# Redesigning a minibinder for a Nonlabens malectin domain protein

Our target was a malectin domain-containing protein from Nonlabens.

Target sequence: MLLFTFLLTSPTYGQVGINTIEPDPSAMLDITSSDKGVLFPRMDLNDLNEAAPVTNPQKSLMVWNTDEANGGALEGFYYWDGTKWSSLKGETSPELSGVYGQSTLSNDGNYNLQRNNNTAITGPSSSSGSSGVNVSNQFSMSTQISGIYEVIFTITFRKEQNNGADQIQFFLSENNNPLPAATLTAALTRNKETVTFKGLVELRAFQTYGLGISRSNQAPNSVALTIFSDLTQFSLERQ

Starting minibinder: SKEERFAEIYEGLGILQPIYDELEAELEQIFKDNPDLSKEERREIEREYNKLFDILAKFEKRLIKLYFEIEAE

Here is the predicted structure of the unmutated complex.
Amino acid sequence: MLLFTFLLTSPTYGQVGINTIEPDPSAMLDITSSDKGVLFPRMDLNDLNEAAPVTNPQKSLMVWNTDEANGGALEGFYYWDGTKWSSLKGETSPELSGVYGQSTLSNDGNYNLQRNNNTAITGPSSSSGSSGVNVSNQFSMSTQISGIYEVIFTITFRKEQNNGADQIQFFLSENNNPLPAATLTAALTRNKETVTFKGLVELRAFQTYGLGISRSNQAPNSVALTIFSDLTQFSLERQ
Amino acid sequence: SKEERFAEIYEGLGILQPIYDELEAELEQIFKDNPDLSKEERREIEREYNKLFDILAKFEKRLIKLYFEIEAE
Repeated sequence: MLLFTFLLTSPTYGQVGINTIEPDPSAMLDITSSDKGVLFPRMDLNDLNEAAPVTNPQKSLMVWNTDEANGGALEGFYYWDGTKWSSLKGETSPELSGVYGQSTLSNDGNYNLQRNNNTAITGPSSSSGSSGVNVSNQFSMSTQISGIYEVIFTITFRKEQNNGADQIQFFLSENNNPLPAATLTAALTRNKETVTFKGLVELRAFQTYGLGISRSNQAPNSVALTIFSDLTQFSLERQ
Repeated sequence: SKEERFAEIYEGLGILQPIYDELEAELEQIFKDNPDLSKEERREIEREYNKLFDILAKFEKRLIKLYFEIEAE
């Protein structure tokens, strides 16, 4: 009598038990099994900083990232933190310090530098990278994890004609735009010379990183130089 | 005037061009005339020429430095 009346007047909790008749009071969903699990929605999170393919995700929404667009390097469980997809693996672990990439130019490049232009150093490259870095064979790479990286680049170069007083800037680029924090200036001479940059730089996931050149001065109208293979390389290592 | 001083620097840089060209051509001719040189022998000859290129580069860098000092006045 009292138990039947209590069931008619009790608040409806809306708990769901799967293979359990007594779901824990702290769970809205309680699943009990010794041989089955839960498949979460599987999708390709092409850019962890974008909500897509999910429309207006709520904070804590969880998915399995297949990461097919990037070869599965970051496959796993992710949740929406309110602004980006974060891995359930915990990106503060010491293993995340093993996120690195390196690219070495395989062929010499000949360049004519124009006034007020950035010029990309491109061409076939020998590259290697850990999980979390996509390397190309064209002297570029991207990371799948935003953060602070140690950036090292070495460039070997020579002016091909001595037709002006020339200073140039070498830089790490993000989508062909110079990163001021990873820029150095050199005098350009007819001598074959090597310069090296090393520094800590904030990098964003899924941007294209490479090396570039610009002119510090505007005379003459153009400047011809060679960038030499094997002694021209760059590396990114997440800190 | 600044323009006259720049013209003198450009004249100095222009004198370096044929000197670089001559040294490069001499090095090329040595290798063309001596195809049997070992890798080590070629490297030794190149090292001697690099000393001359280093001297020219030091002079060239002084002219470049002077250009930008004048430009900043």

Every structure and binding effect you will meet here was computed, and none was measured.

## Step 1: Y20W/E24W

We began on the binder's first helix, where Tyr20 lay against the target's Arg190 and Glu24 formed a salt bridge with it. With both changed to tryptophan, predicted affinity fell sharply, and no reliable complex emerged. Lost charge pairing or added bulk could have been responsible.

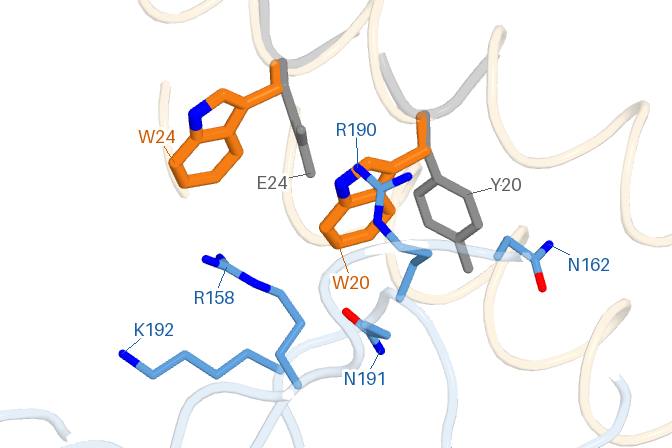
Y20W/E24W near the target's Arg190 and Asn191, with old side chains in gray, new ones in orange and target residues in blue. Dashes in these pictures mark polar contacts in a single prediction; the description keeps to bonds found in a majority of the models.

## Step 2: F68I

On the binder's second helix, Phe68 rested on the target's Gln167 and Asn217. Under F68I, the modelled interaction was strongly disfavoured. The binder could not be placed with confidence, so the reason remained unclear.

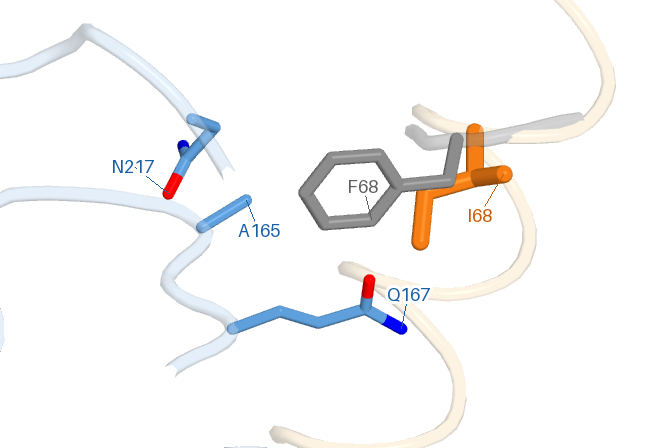
F68I beside the target's Gln167 and Asn217.

## Step 3: E60D

The binder's Glu60 made three target contacts: a salt bridge to Lys159, packing against Thr189 and a hydrogen bond to the Arg190 backbone. If we introduced E60D, the prediction ran, binding would weaken greatly. No dependable pose appeared. Aspartate keeps the charge but is one carbon shorter, so reach probably mattered.

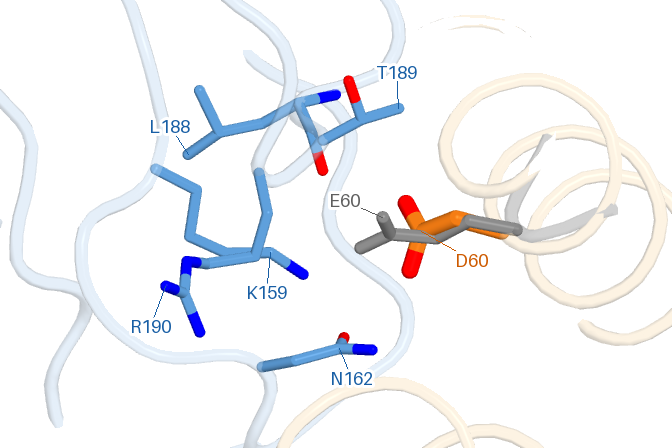
E60D with the target's Lys159, Thr189 and Arg190.

## Step 4: Y10R/F53V

The binder's Tyr10 covered the target's Gly164, while its Phe53 only grazed the target's Asn191. Set against the working design, Y10R/F53V was predicted to bind far less well, with no trustworthy pose. A flexible, charged arginine may cover glycine less well than a flat ring, but we could not separate the two substitutions.

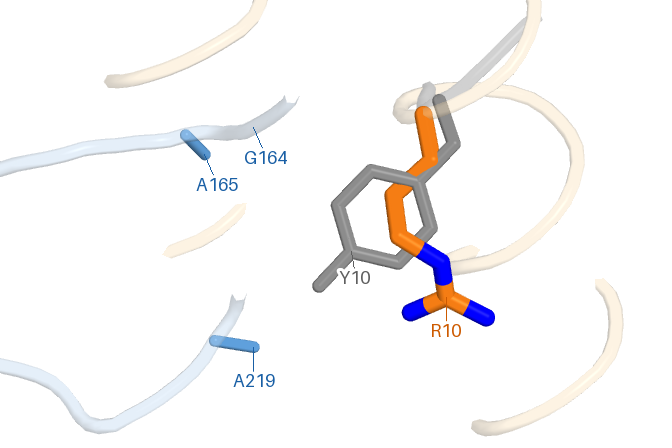
Y10R near the target's Gly164, Ala165 and Ala219.

## Step 5: E24N

Next came E24N, at the binder glutamate paired with the target's Arg190. By the model's reckoning, this was a much weaker binder, and its position was uncertain. Asparagine is both neutral and shorter, which would presumably break the salt bridge.

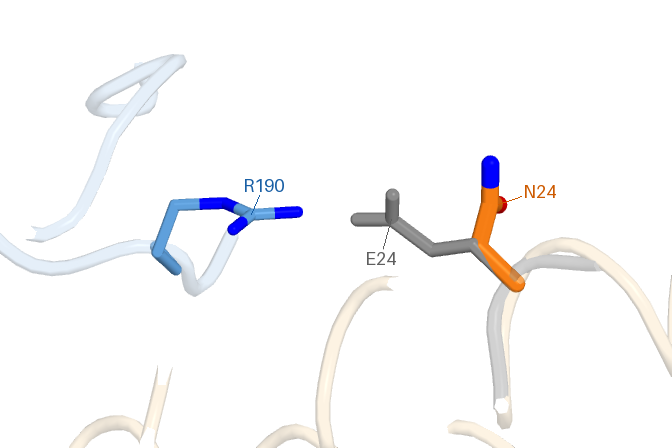
E24N and the target's Arg190.

## Step 6: Y20F

Y20F removed just the hydroxyl from the binder tyrosine lying on the target's Arg190. It made predicted binding far weaker and left no credible pose. That suggested a role for the hydroxyl, although the modelled contacts did not reveal one.

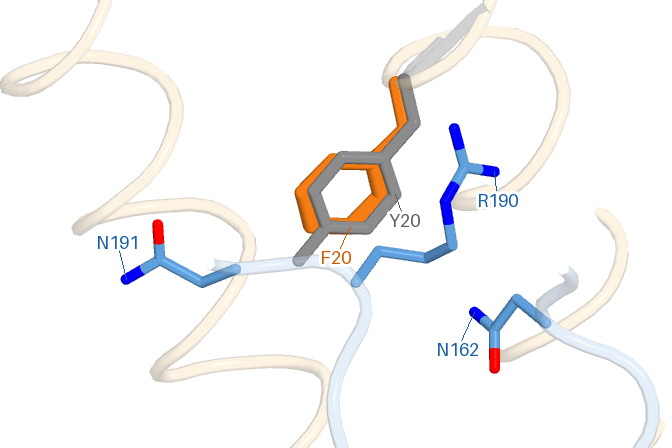
Y20F near the target's Asn162, Arg190 and Asn191.

## Step 7: F53L

The binder's Phe53, in faint contact with the target's Asn191, now became leucine. Predicted affinity went down, and the complex was poorly defined. So slight an original contact hardly explained the loss.

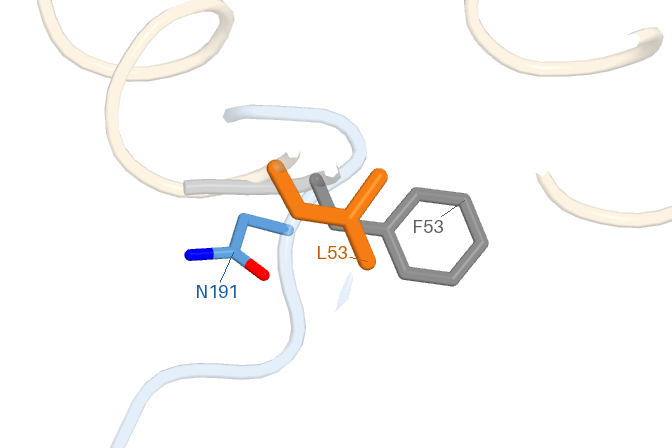
F53L and the target's Asn191.

## Step 8: F53W

What about a larger ring on the binder, where Phe53 brushed the target's Asn191? Under F53W, the computed interaction was disfavoured, again without a reliable pose. Neither shrinking nor enlarging this hydrophobic side chain had helped, perhaps because its target neighbour was polar.

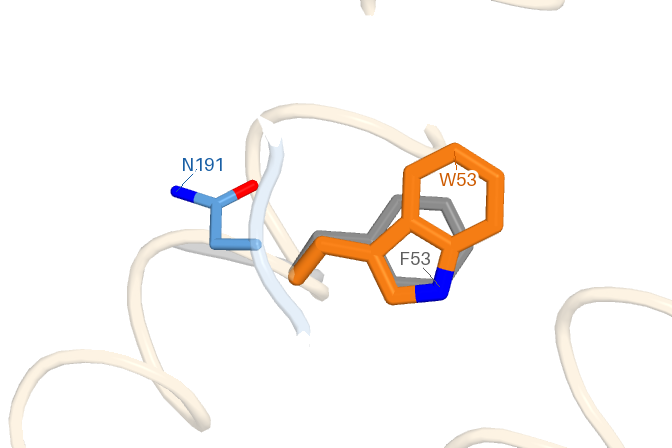
F53W and the target's Asn191.

## Step 9: D54Q

One position along, the binder's Asp54 was hydrogen-bonded to the target's Asn191. With D54Q introduced, binding was expected to improve, and this became the working design. Yet Gln54 lost the hydrogen bond and scarcely met that asparagine. The contacts did not explain the gain, though glutamine generally suits a helix better than aspartate does.

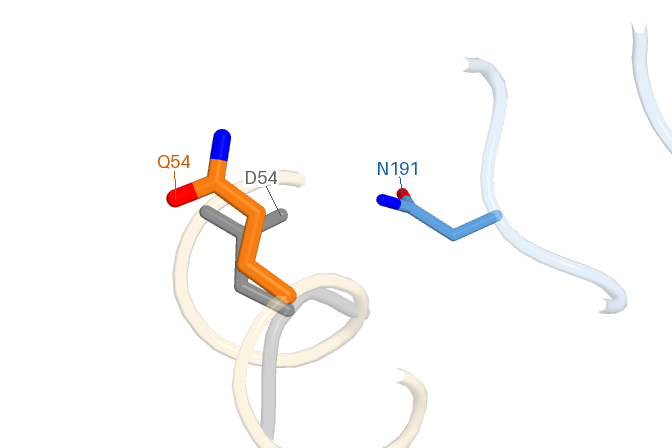
D54Q and the target's Asn191.

## Step 10: E60D

E60D came up again, now alongside Gln54, shortening the binder glutamate that reached the target's Lys159, Thr189 and Arg190 backbone. Compared with the working design, its predicted binding was far inferior. Once more there was no convincing pose, consistent with a need for glutamate's length.

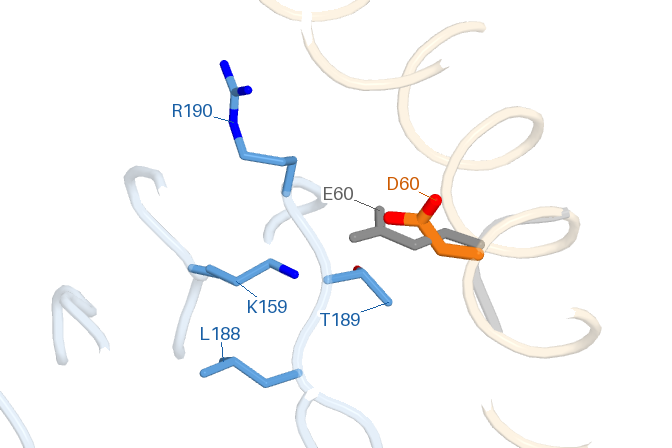
E60D beside the target's Lys159, Thr189 and Arg190.

## Step 11: E24D

E24D kept the binder's negative charge opposite the target's Arg190, but shortened the side chain that formed the salt bridge. The model judged it a much weaker binder and could not settle its placement. Taken with E24N, this suggested that charge alone was insufficient without the reach to deliver it.

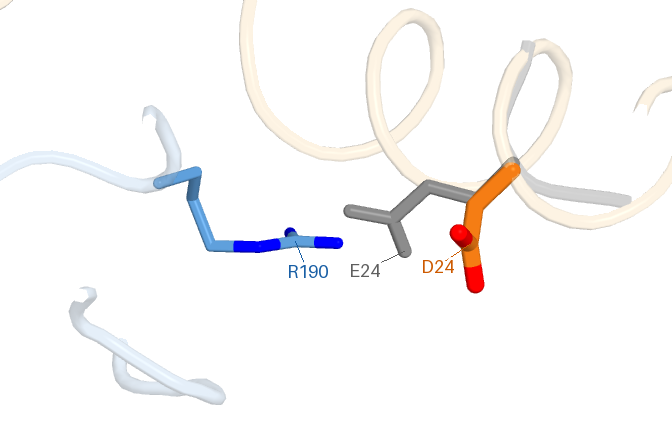
E24D and the target's Arg190.

## Step 12: F53T/F68I

Here the binder's Phe53 still skimmed the target's Asn191, and its Phe68 lay against the target's Gln167, Ser216 and Asn217. F53T/F68I made predicted binding much stronger, and both substitutions joined Gln54 in the working design.

The new Thr53 hydrogen-bonded to the target's Asn191, while Ile68 kept the packing on the target's Gln167 and Asn217. The binder's Tyr20 and Glu60 gained, respectively, packing and a hydrogen bond with the target's Asn162, and Glu60 gave up its salt bridge to the target's Lys159.

Remember that F68I alone had fared very badly in the starting design. Giving an asparagine a small polar partner was a plausible source of the gain, but F53T was never tried alone, and Gln54 was now present too. We could credit only the combination.

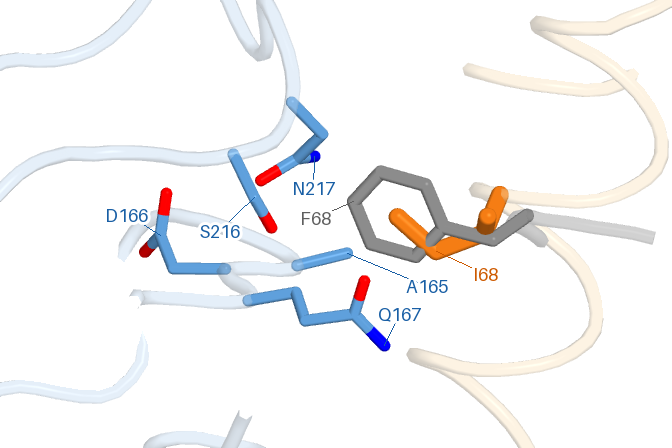
F68I with the target's Gln167, Ser216 and Asn217.

## Step 13: E60Q

By now the binder's Glu60 packed against the target's Thr189 and hydrogen-bonded to its Asn162 and Arg190 backbone. E60Q kept the length and removed the charge. Predicted affinity dropped. The binder adopted a different pose, with Gln60 hydrogen-bonded to the target's Thr104. Together with the aspartate results, this implied that both length and a carboxylate helped hold the original arrangement.

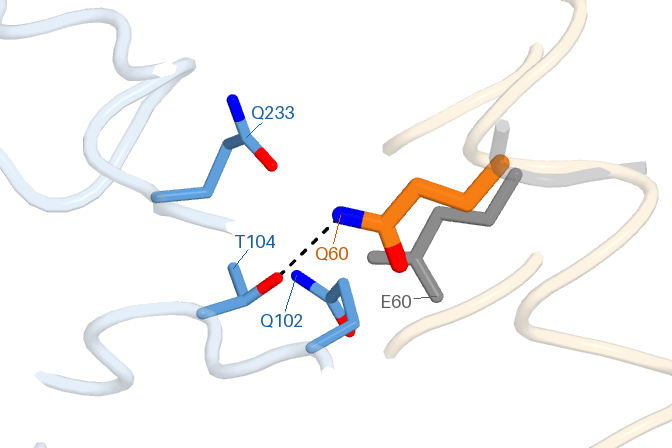
E60Q with the target's Gln102, Thr104 and Gln233.

## Step 14: Q17Y

Back on the first helix, the binder's Gln17 leaned on the target's Asn162. Under Q17Y, the modelled interaction was favoured, and we carried it forward into the working design.

Tyr17 packed against the target's Asn162, Asn163 and Arg190, and hydrogen-bonded to its Lys159 and Gly164 backbone. The binder's Asp21 gained a hydrogen bond to the target's Asn162, while Tyr20 and Glu60 lost their contacts with that residue. The binder's Leu13 also left the target's Gly164. A broad ring with a polar tip seemed well suited to these polar loops, apparently outweighing the losses.

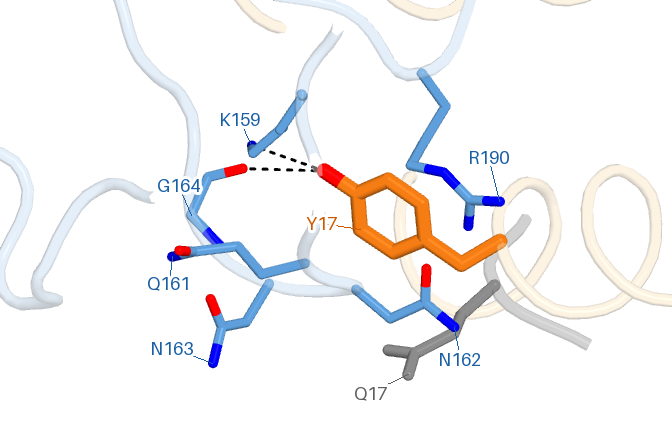
Q17Y among the target's Lys159, Asn162, Asn163, Gly164 and Arg190.

## Step 15: Y20L/E71D

The binder's Tyr20 still sat on the target's Arg190, and its Glu71 hydrogen-bonded to the backbone of the target's Gln218. If Y20L/E71D was introduced, binding was forecast to weaken severely. No reliable complex formed in the model. Losing the ring over the arginine, shortening the acid, or both might have been to blame.

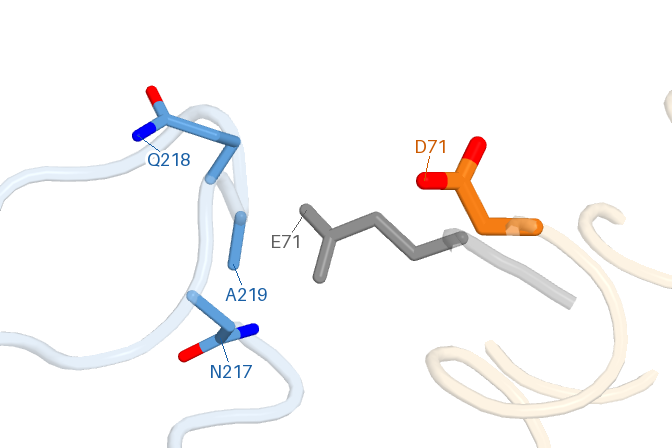
E71D near the target's Asn217, Gln218 and Ala219.

## Step 16: I64N/E71N

I64N/E71N replaced the binder isoleucine resting on the target's Ala165 and Ala187, along with the glutamate bonded to the target's Gln218 backbone. Against the working design, its computed binding proved far inferior, and its pose was uncertain. A polar amide is probably a poor match for two alanine methyl groups, though the change at binder position 71 could also have contributed.

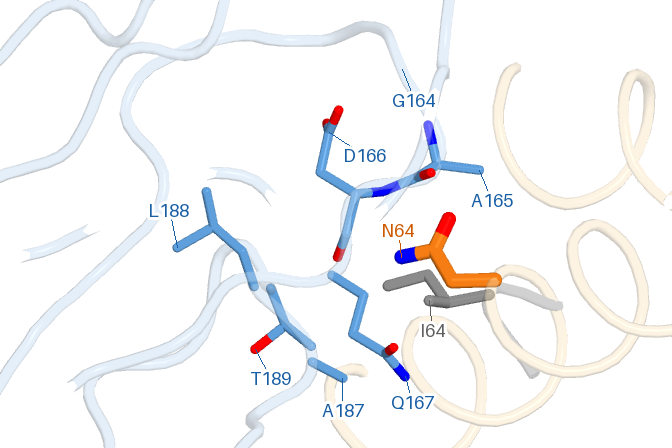
I64N near the target's Ala165 and Ala187.

## Step 17: Y20W

Y20W appeared on its own this time, enlarging the binder ring that lay on the target's Arg190. By the model's estimate, it bound much more weakly than the working design.

Trp20 packed against the target's Arg190 and Asn191, and the binder's Glu60 regained its salt bridge with the target's Lys159. The binder's Tyr17 gained a hydrogen bond from its own backbone to the target's Arg190, but lost the one to the Gly164 backbone. These contacts did not clearly explain so large a drop. Like phenylalanine, tryptophan lacks the hydroxyl, and its bulk may also have disturbed its neighbours.

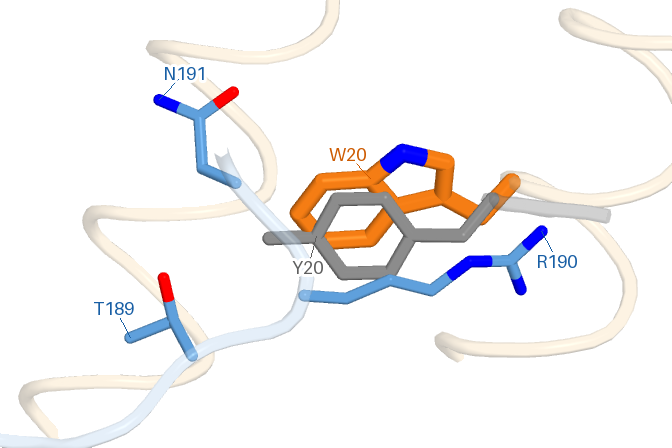
Y20W with the target's Thr189, Arg190 and Asn191.

## Q17Y/F53T/D54Q/F68I

The best design overall carried these four substitutions. It was predicted to bind far better than the starting design, with a confidently modelled interface.

Final sequence: SKEERFAEIYEGLGILYPIYDELEAELEQIFKDNPDLSKEERREIEREYNKLTQILAKFEKRLIKLYIEIEAE

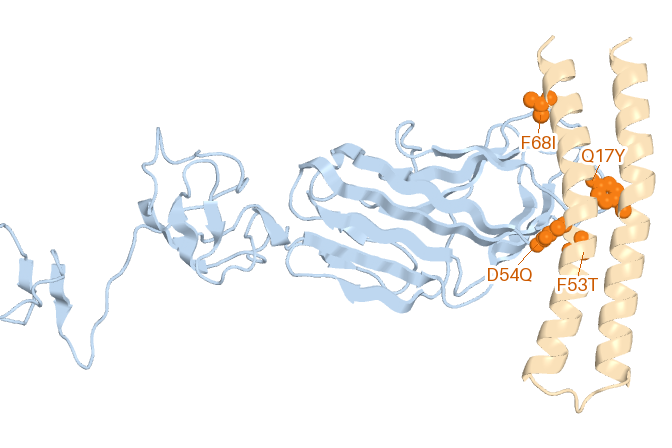
The final complex, with the target in pale blue, the binder in pale orange and side chains that differ from the start as orange spheres.

So what did this target want? The predictions favoured surrounding its Arg190 with the binder's Tyr20, Asp21 and Glu24, while Glu60 held the arginine's backbone. Full-length glutamates were preferred at binder positions 24 and 60, and tyrosine at 20. Tyrosine also suited binder position 17, where it could both pack and hydrogen-bond around the target's Asn162 loop.

Near the target's Asn191, the models favoured glutamine at binder position 54 and threonine at 53, the latter tested only together with Ile68. Nonpolar surfaces from the binder's Tyr10, Leu13, Ile64 and Tyr67 covered the target's Gly164, Ala165 and Ala187. The binder's Lys61 paired with the target's Glu193, and Glu71 reached the target's Gln218 backbone, but none of these six positions was varied alone.

The predictions argued against shortening or neutralising Glu24 and Glu60, exchanging Tyr20 for another aromatic residue, placing leucine or tryptophan at binder position 53, and assuming that Ile68 would help without its companion substitutions.